# Designing a minibinder for an MBL fold metallo-hydrolase

The target is an MBL fold metallo-hydrolase from Gammaproteobacteria.

Target sequence: MRFAYLGSGSRGNAAVISAGATHVLLDCGFPASEAERRLQRLGLEAADLAAVLVTHEHGDHIGGVSALARRHGLAVYMTLGTRAAGKMHPAVDVRVIDGHSPLTIDALEVLPYPVPHDARQPCQFVFHDGQWRLGVLSDAGCITPHIRDMLAPCDALAIEFNHDVDMLARGPYPPSLKTRVGGRLGHLSNCQSAALLADIGAERLQHLVLAHLSEQNNSPALAQQAAATALAVDPDWVQLADQADGLDWRQLAMR

Starting binder: MKTLEIDPDSELDEKIKEKIKSVESLEEPIAKSSFVIRKYDDGSIFIFYMDGKKVTKVEVIKD

The two are predicted to dock like this:
Amino acid sequence: MRFAYLGSGSRGNAAVISAGATHVLLDCGFPASEAERRLQRLGLEAADLAAVLVTHEHGDHIGGVSALARRHGLAVYMTLGTRAAGKMHPAVDVRVIDGHSPLTIDALEVLPYPVPHDARQPCQFVFHDGQWRLGVLSDAGCITPHIRDMLAPCDALAIEFNHDVDMLARGPYPPSLKTRVGGRLGHLSNCQSAALLADIGAERLQHLVLAHLSEQNNSPALAQQAAATALAVDPDWVQLADQADGLDWRQLAMR
Amino acid sequence: MKTLEIDPDSELDEKIKEKIKSVESLEEPIAKSSFVIRKYDDGSIFIFYMDGKKVTKVEVIKD
């Protein structure tokens, strides 16, 4: 199994998870043509995708899904609440998922799980190829016991490190937006995500990717240091999914 | 912030029982397993885990 990012941040999120010839796109917050260009950076065409999975209806996750899926005849998997809020074109093949039961897409097992986030029916995903597990947590306001249970057995993690709490507090956002971002249905602070990592530990992890960093309320250095301190690892071992450049392939391999 | 797991089969506060019953009364759960997230007036957030119409786990997020 391997995974990569087309990009991550407030201006669009998309990741690719691959097992053999199976490629799944996780979210698409980019226009269809931009998503196609970013897939080509990874050596893929949109027609190589087996499916699109959608976490929730926020524009930076769903915004390009309808157009991309319609253009290439792609199946789109989402919760019923996300379908109701997301307004897919009627011609798109939407397949409703229940949000915490496993499903199979060719060589990938996909394990949805609910998260506290400000959307109709938001979920996140663990991916399993029969040997390795990848846990993704891109948008959540807080960590639940179920989130810990889903992520603890993973061999790789892509975890939201959205904001430094001091930068958010001192930053230029209106007070209502600061409260929403830092609230129970908002985004994880660097310290909240670091505490989760400390609970999980580094023993199983081949890769750690920090995702959904706020350009306004964070920095790569602050996020990397928080994660590295929590796991007692070198900051250079911690990777980031960039808004513009994404992240090139991370390969899970024999230990 | 505090996150609590609640067993719906345990001895429960009457208001929690009412919330569980309200969710179990929904006409059409989407699948044989699903979830419902609700925010209540006191600012608490409940995640109800469903098997068909039955709530099998609850997570509560409070200040």
């Amino acid at each position: 199994m391997r995974f990569a990012y087309l990009g991550s941040g407030s201006r669009g999120n998309a990741a690719v998870i691959s097992a053999g010839a199976t490629h799944v796109l996780l979210d698409c917050g980019f226009p269809a043509s931009e998503a196609e260009r970013r897939l080509q950076r990874l050596g893929l065409e949109a027609a190589d995708l087996a499916a699109v999975l959608v976490t929730h209806e926020h524009g930076d996750h769903i915004g390009g899904v309808s157009a991309l899926a319609r253009r290439h005849g792609l199946a789109v998997y989402m919760t019923l609440g996300t379908r109701a809020a997301g307004k897919m074109h009627p011609a798109v093949d939407v397949r409703v998922i229940d949000g915490h039961s496993p499903l199979t897409i060719d060589a990938l097992e996909v394990l949805p799980y609910p998260v506290p986030h400000d959307a109709r029916q938001p979920c996140q995903f663990v991916f399993h190829d029969g040997q390795w597990r990848l846990g993704v947590l891109s948008d959540a306001g807080c960590i639940t016991p179920h989130i810990r249970d889903m992520l603890a057995p993973c061999d790789a993690l892509a975890i939201e490190f959205n904001h430094d709490v001091d930068m958010l507090a001192r930053g230029p956002y209106p007070p209502s937006l600061k409260t929403r971002v830092g609230g129970r249905l908002g985004h994880l602070s660097n310290c909240q995500s670091a505490a989760l990592l400390a609970d999980i530990g580094a023993e199983r992890l081949q890769h750690l990717v920090l995702a959904h960093l706020s350009e306004q309320n964070n920095s790569p250095a602050l996020a990397q240091q928080a994660a590295a301190t929590a796991l007692a690892v070198d900051p250079d071992w911690v990777q980031l999914a960039d808004q513009a450049d994404g992240l090139d392939w991370r390969q899970l391999a024999m230990r | 912030m505090k996150t609590l797991e609640i067993d719906p089969d345990s001895e429960l506060d009457e208001k929690i029982k009412e919330k569980i019953k309200s969710v179990e009364s929904l006409e059409e759960p989407i699948a044989k397993s699903s979830f419902v997230i609700r925010k209540y007036d006191d600012g608490s957030i409940f995640i109800f885990y469903m098997d068909g119409k039955k709530v099998t786990k609850v997570e509560v997020i409070k200040d």

All structures and outcomes here are computed predictions, and none has been tested by experiment.

## The central strands and their surroundings

Trial 1. What does Tyr40→Gln do in the binder's second strand?

Prediction: It comes out far behind the starting design. Tyr40 has no lasting contact with the target, yet with Gln the binder cannot be placed reliably. The contacts do not explain this, though the ring may support the binder's own fold.

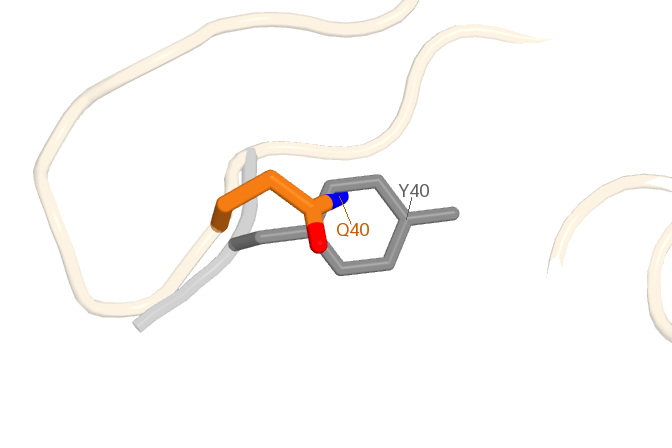
Tyr40→Gln overlaid on the earlier pose, with no target residue near enough to draw; close-ups show old side chains in gray, new ones in orange and target residues in blue. These views use one predicted model apiece and draw its polar contacts as dashes; a bond that most other predictions lack is treated as absent in the text.

Trial 2. How does the binder fare with Ile30→Val/Ile45→Val, in a loop and the third strand?

Prediction: The pair falls far behind. Ile30 grazes the target's Leu80 and Gln121, while Ile45 rests against its Arg184 and Leu185. Each valine is a carbon smaller, which may loosen the fit, and the binding mode becomes uncertain.

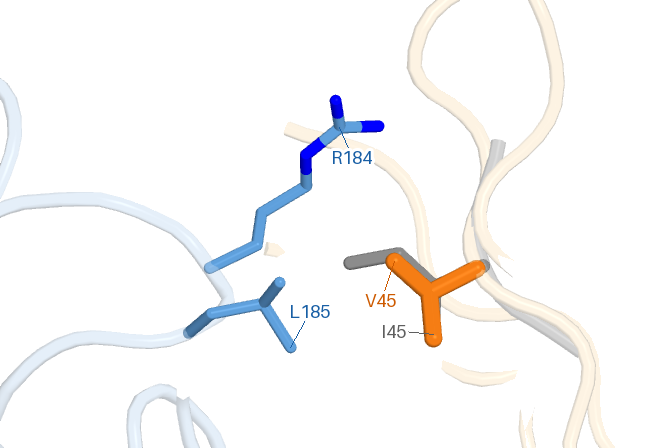
Ile45→Val overlaid on the earlier pose, near the target's Arg184 and Leu185.

Trial 3. What follows from Ser34→Arg/Glu59→Lys, in the loop and the fourth strand?

Prediction: This variant lands far behind. Ser34 lies against the target's Asp98 and makes a backbone hydrogen bond to its His100, and Glu59 bonds to the backbone of target His146. With both long, positive side chains, no dependable pose emerges. Crowding or reversed charge could be responsible.

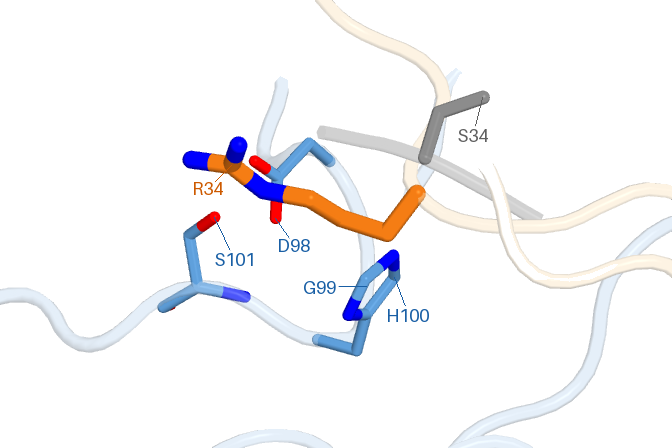
Ser34→Arg overlaid on the earlier pose, beside target residues Asp98 to Ser101.

Trial 4. Where does Glu5→Asp/Phe35→His, in the first and second strands, leave the design?

Prediction: It ends up far behind. Glu5 only brushes the target's Pro145, but Phe35 nestles among target Gly99, His100, Pro114, Gln121 and Cys123. The variant's placement is uncertain. A smaller, more polar ring may fill this pocket poorly, although Asp5 could contribute.

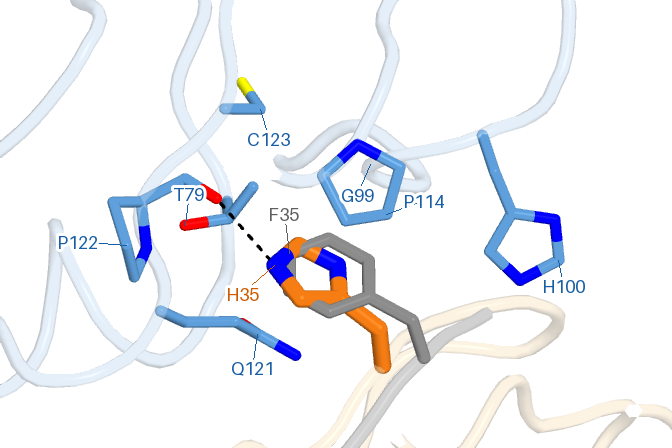
Phe35→His among target residues including Gly99, Pro114 and Gln121.

Trial 5. What happens with Asp63→Arg at the binder's C-terminus?

Prediction: The replacement comes out far behind, so the starting binder remains the best design so far. Asp63 forms a salt bridge with the target's Arg184. Arginine probably turns that attraction into repulsion, and the complex is no longer modelled with confidence.

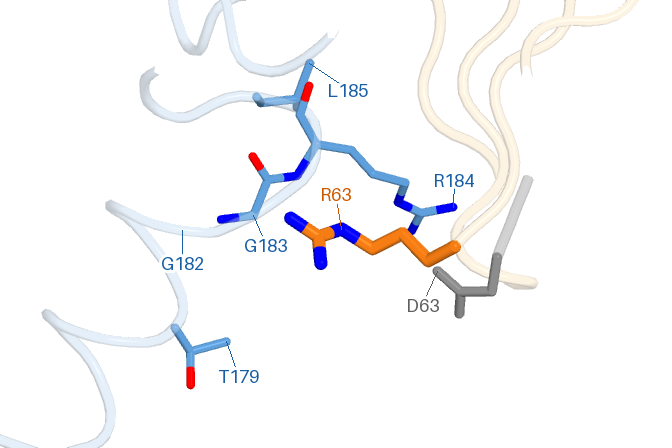
Asp63→Arg overlaid on the earlier pose, near the target's Arg184 and Leu185.

## The flanks of the interface

Trial 6. How does Thr3→Val/Leu4→Tyr fare in the first strand?

Prediction: It comes out ahead and becomes the best design so far. Thr3 hydrogen-bonds to the backbone of target Ile143 and touches Thr144 and Pro145, whereas Val3 keeps only the Thr144 contact. Neither residue at position 4 engages the target steadily, and binder Ser34 loses its backbone bond to target His100. A nonpolar group may suit position 3, or the strand may be steadier, but this trial cannot separate the replacements.

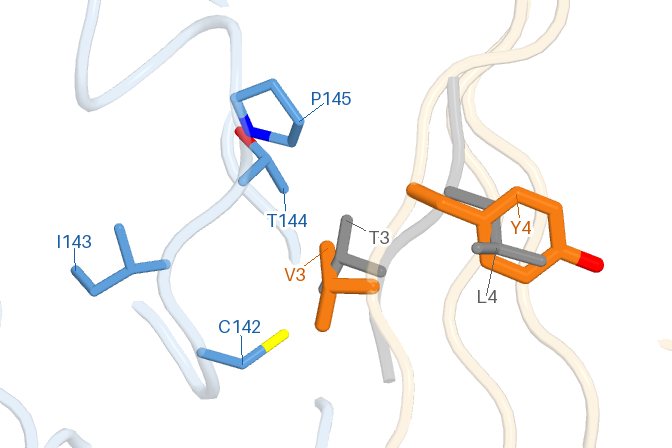
Thr3→Val/Leu4→Tyr beside target residues Cys142 to Pro145.

Trial 7. What does Ile30→Thr/Ser34→Gln do to the loop?

Prediction: The design drops far behind. Ile30 skims the target's Leu80, and Ser34 now hydrogen-bonds with target Asp98, Gly99 and His100. The variant finds no clear placement. Glutamine may be too long for this close approach, or threonine too polar beside Leu80.

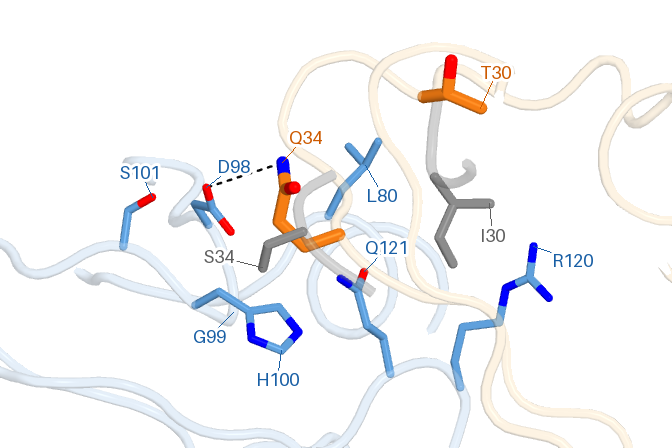
Ile30→Thr/Ser34→Gln near the target's Leu80, Asp98, His100 and Gln121.

Trial 8. What comes of Gly43→Leu/Ile45→Leu in the third strand?

Prediction: These leucines put the design far behind. Position 43 retains its backbone hydrogen bond to the target's Arg184, but Leu45 touches only Leu185, where Ile45 also reaches Arg184. The different branching may spoil that fit, and replacing glycine may strain the backbone.

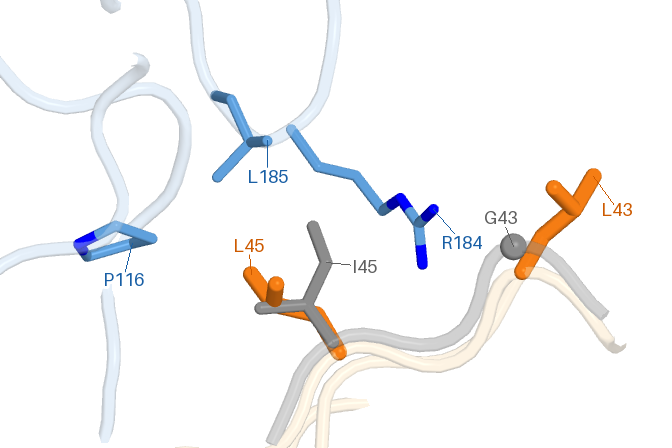
Gly43→Leu/Ile45→Leu with the target's Pro116, Arg184 and Leu185.

Trial 9. How does Ile61→Leu/Asp63→Gly affect the fourth strand and tail?

Prediction: It trails far behind the best design so far. Ile61 sits against the target's Pro116, Cys142 and Arg184, while Asp63 at this stage meets Arg184 only lightly. The variant's pose is unreliable, perhaps because it both reshapes a nonpolar contact and removes a helpful charge.

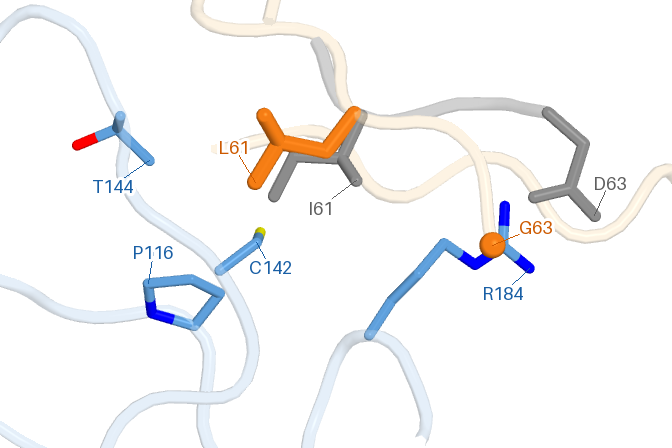
Ile61→Leu/Asp63→Gly overlaid on the earlier pose, near the target's Pro116, Cys142, Thr144 and Arg184.

## Around the target's Gln121 and Leu185

Trial 10. What is the effect of Glu5→Asp/Phe35→Tyr?

Prediction: The pair comes out behind. Asp5 sits more firmly on the target's Pro145, which binder Glu59 now also touches. Tyr35 keeps the contacts with target Gly99, Pro114 and Gln121 and hydrogen-bonds to the backbone of Gln121 and Pro122. However, it loses target Thr79, and binder Ile47 leaves Pro114. The hydroxyl may shift the ring unfavorably, though the effect of Asp5 is not isolated.

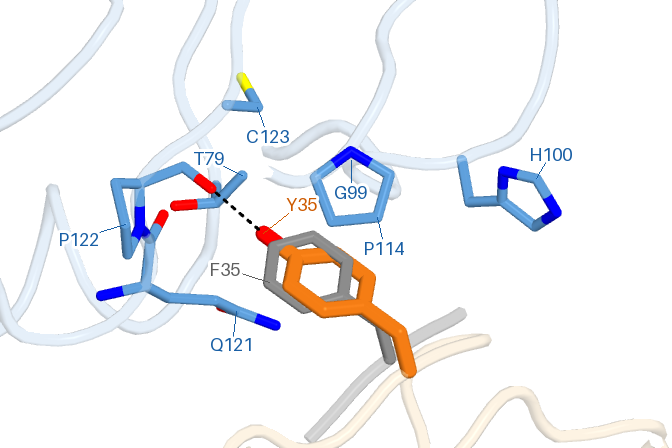
Phe35→Tyr among target residues including Thr79, Pro114, Gln121 and Pro122.

Trial 11. What does Ile45→Val do alone?

Prediction: This single replacement falls far behind. Valine still touches the target's Leu185 but no longer reaches Arg184. Leu45 loses the same contact in trial 8, which suggests that both the length and the branching of isoleucine matter.

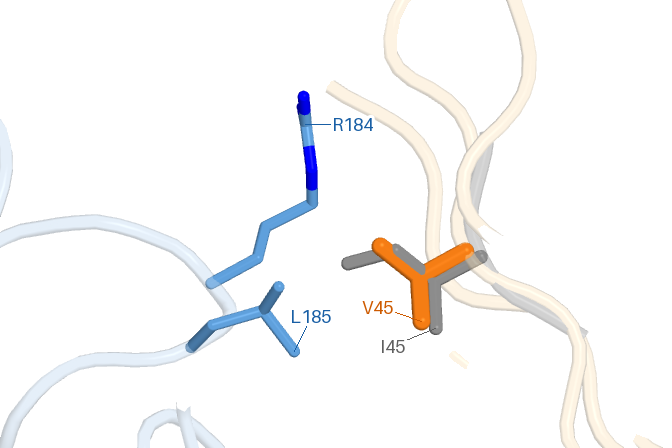
Ile45→Val beside the target's Arg184 and Leu185.

Trial 12. How does the binder respond to Phe35→Leu?

Prediction: Leucine leaves it far behind. Phe35 lies against the target's Thr79, Gly99, Pro114 and Gln121, and without the ring the binder has no well-defined position. Leucine is also nonpolar, so the pocket seems to need a broad, flat shape as well.

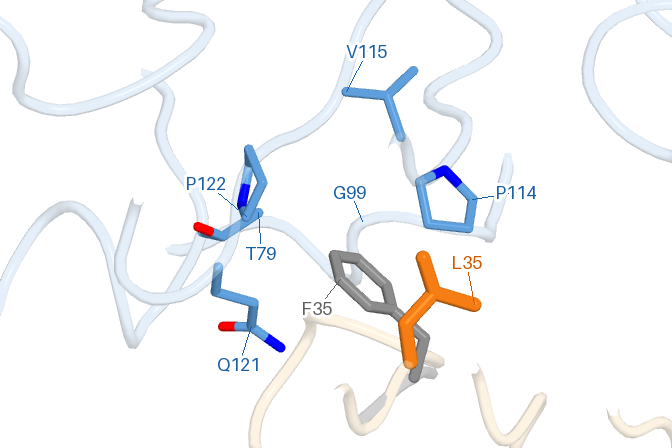
Phe35→Leu overlaid on the earlier pose, near the target's Thr79, Gly99, Pro114 and Gln121.

Trial 13. What happens with Ser34→Gly in the loop?

Prediction: Glycine comes out ahead and joins Val3 and Tyr4 in the best design so far. Serine's hydrogen bonds to target Asp98 and Gly99 give way, leaving a backbone bond to His100. Binder Ile30 settles against target Leu80 and Gly81, and Phe35 gains Pro122, although Ile47 loses Pro114. Removing the side chain probably lets the loop seat its nonpolar residues better.

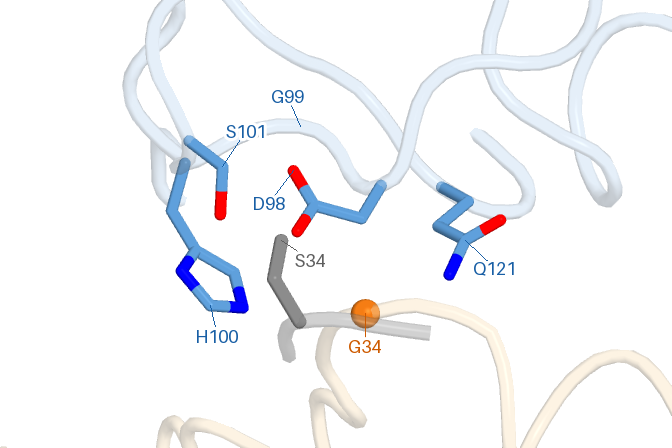
Ser34→Gly beside the target's Asp98, Gly99, His100 and Gln121.

## The loop and strands along the target's surface

Trial 14. What does Val3→Thr do in the first strand?

Prediction: Restoring threonine puts the design far behind. Val3 rests on the target's Thr144, while the Thr3 variant cannot be positioned with confidence. The two side chains have similar shapes, so a methyl appears to suit this spot better than a hydroxyl. This supports a role for valine in trial 6, while that of Tyr4 stays unknown.

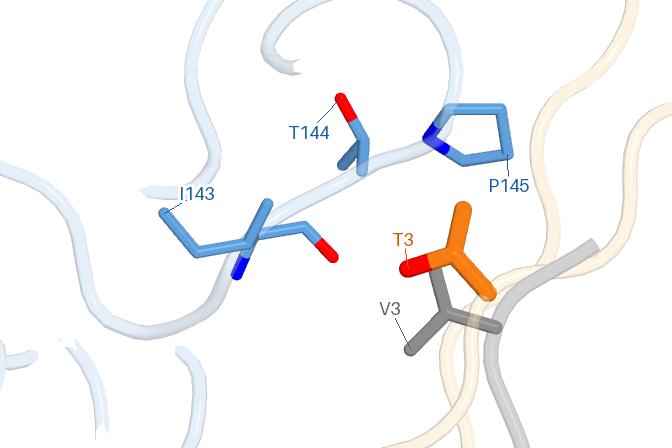
Val3→Thr overlaid on the earlier pose, beside the target's Ile143, Thr144 and Pro145.

Trial 15. How does Glu5→Lys/Gly34→Arg turn out?

Prediction: It comes out far behind. Glu5 lies near the target's like-charged Asp149, so lysine might be expected to help, but Gly34 bonds to target His100 at close range through its backbone. The variant's binding mode is unresolved. Arginine may crowd the loop, as suspected in trial 3, and mask any benefit from lysine.

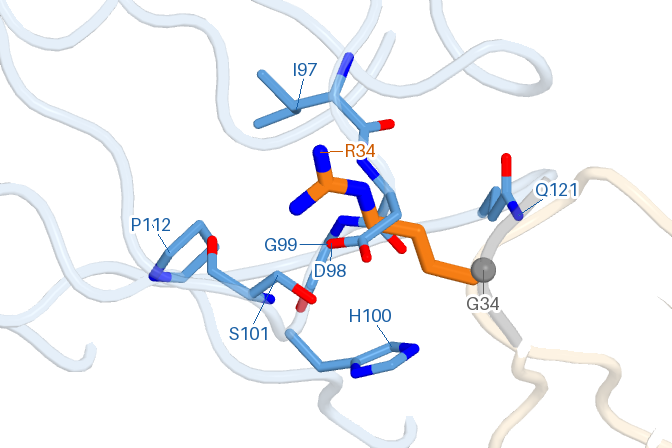
Gly34→Arg overlaid on the earlier pose, near the target's Asp98, His100 and Gln121.

Trial 16. What follows from Val36→Leu/Lys62→Glu, in the second and fourth strands?

Prediction: The pair moves ahead and is kept in the best design so far. Neither residue at position 36 makes sustained target contact, and Glu62, like Lys62, only grazes the target's Arg184. The contacts therefore explain little. A negative charge near Arg184 could help, as could better packing within the binder.

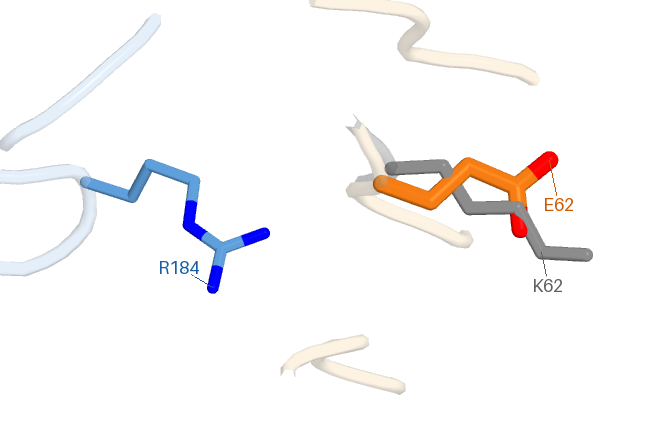
Lys62→Glu near the target's Arg184.

Trial 17. Where does Gly34→His/Ile45→Thr leave the binder?

Prediction: It lands far behind. His34 hydrogen-bonds to target Gln121 instead of His100, and Thr45 trades nonpolar contact with target Arg184 and Leu185 for a hydrogen bond to Arg184. Binder Ile30 loses target Gly81 and Arg120. Gains elsewhere, including a salt bridge from binder Lys39 to target Asp118, apparently cannot make up for the disturbed packing, for which either replacement could be responsible.

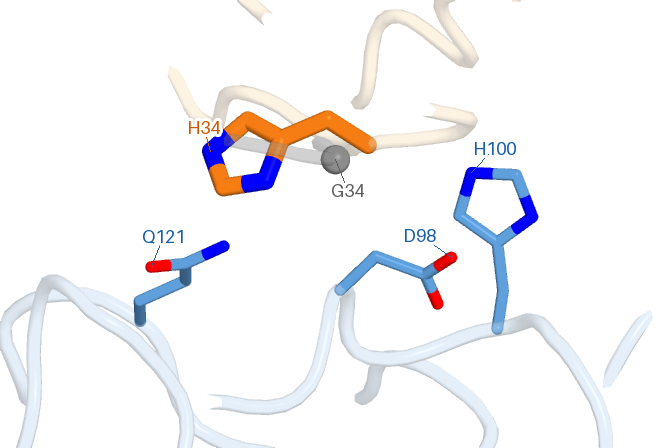
Gly34→His with the target's Asp98, His100 and Gln121.

Trial 18. What does Lys57→Pro/Glu59→Asp do to the fourth strand?

Prediction: The variant falls far behind. Lys57 and Glu59 both touch and hydrogen-bond to the target's His146, and Glu59 also bonds to Thr144. After the replacements, no trustworthy pose is found. Proline may distort the strand, and aspartate may be too short to reach these partners.

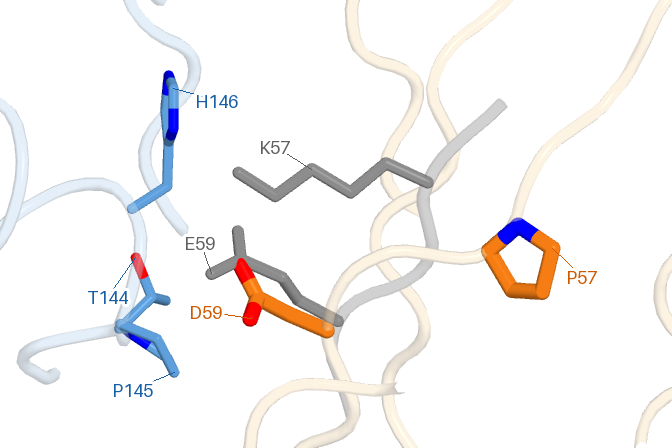
Lys57→Pro/Glu59→Asp overlaid on the earlier pose, beside the target's Thr144, Pro145 and His146.

## What the predictions favor

The overall best design comes from trial 16 and carries Thr3→Val/Leu4→Tyr/Ser34→Gly/Val36→Leu/Lys62→Glu. It comes out far ahead of the starting binder in the prediction, with a confidently modelled interface.

Final binder: MKVYEIDPDSELDEKIKEKIKSVESLEEPIAKSGFLIRKYDDGSIFIFYMDGKKVTKVEVIED

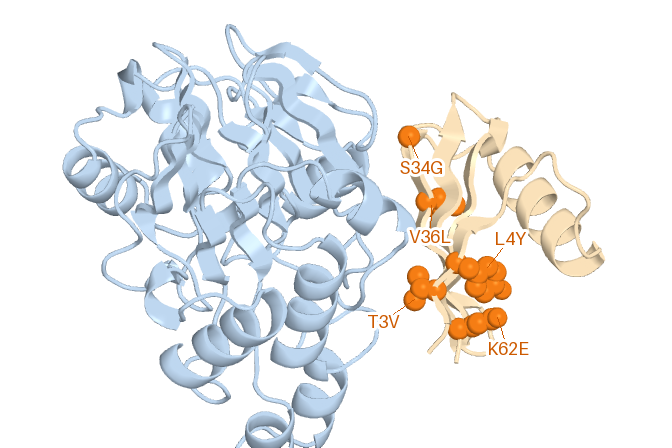
The final complex, with the target in pale blue, the binder in pale orange and side chains that differ from the start as orange spheres.

Single replacements give the clearest guidance. The predictions favor phenylalanine at binder position 35, against the target's Gly99, Pro114, Gln121 and Pro122, and glycine at 34, next to its His100. They favor isoleucine at 45, spanning target Arg184 and Leu185, valine at 3, on target Thr144, and aspartate at 63, paired with target Arg184. Binder Tyr40 is also worth keeping, despite lacking steady target contact.

Other preferences rest on paired replacements and are less certain. These include the binder's nonpolar Ile30 by target Leu80, its Ile61 by target Pro116 and Cys142, and its long, polar Lys57 and Glu59 at target His146. Binder Met1, Ile37, Ile47, Tyr49 and Met50 also line the interface but are never varied.

The predictions argue against bulky side chains at binder position 34, smaller or more polar ones at 35 and 45, and a positive charge at 63. On this target, closely fitting nonpolar side chains appear to count for more than added hydrogen bonds.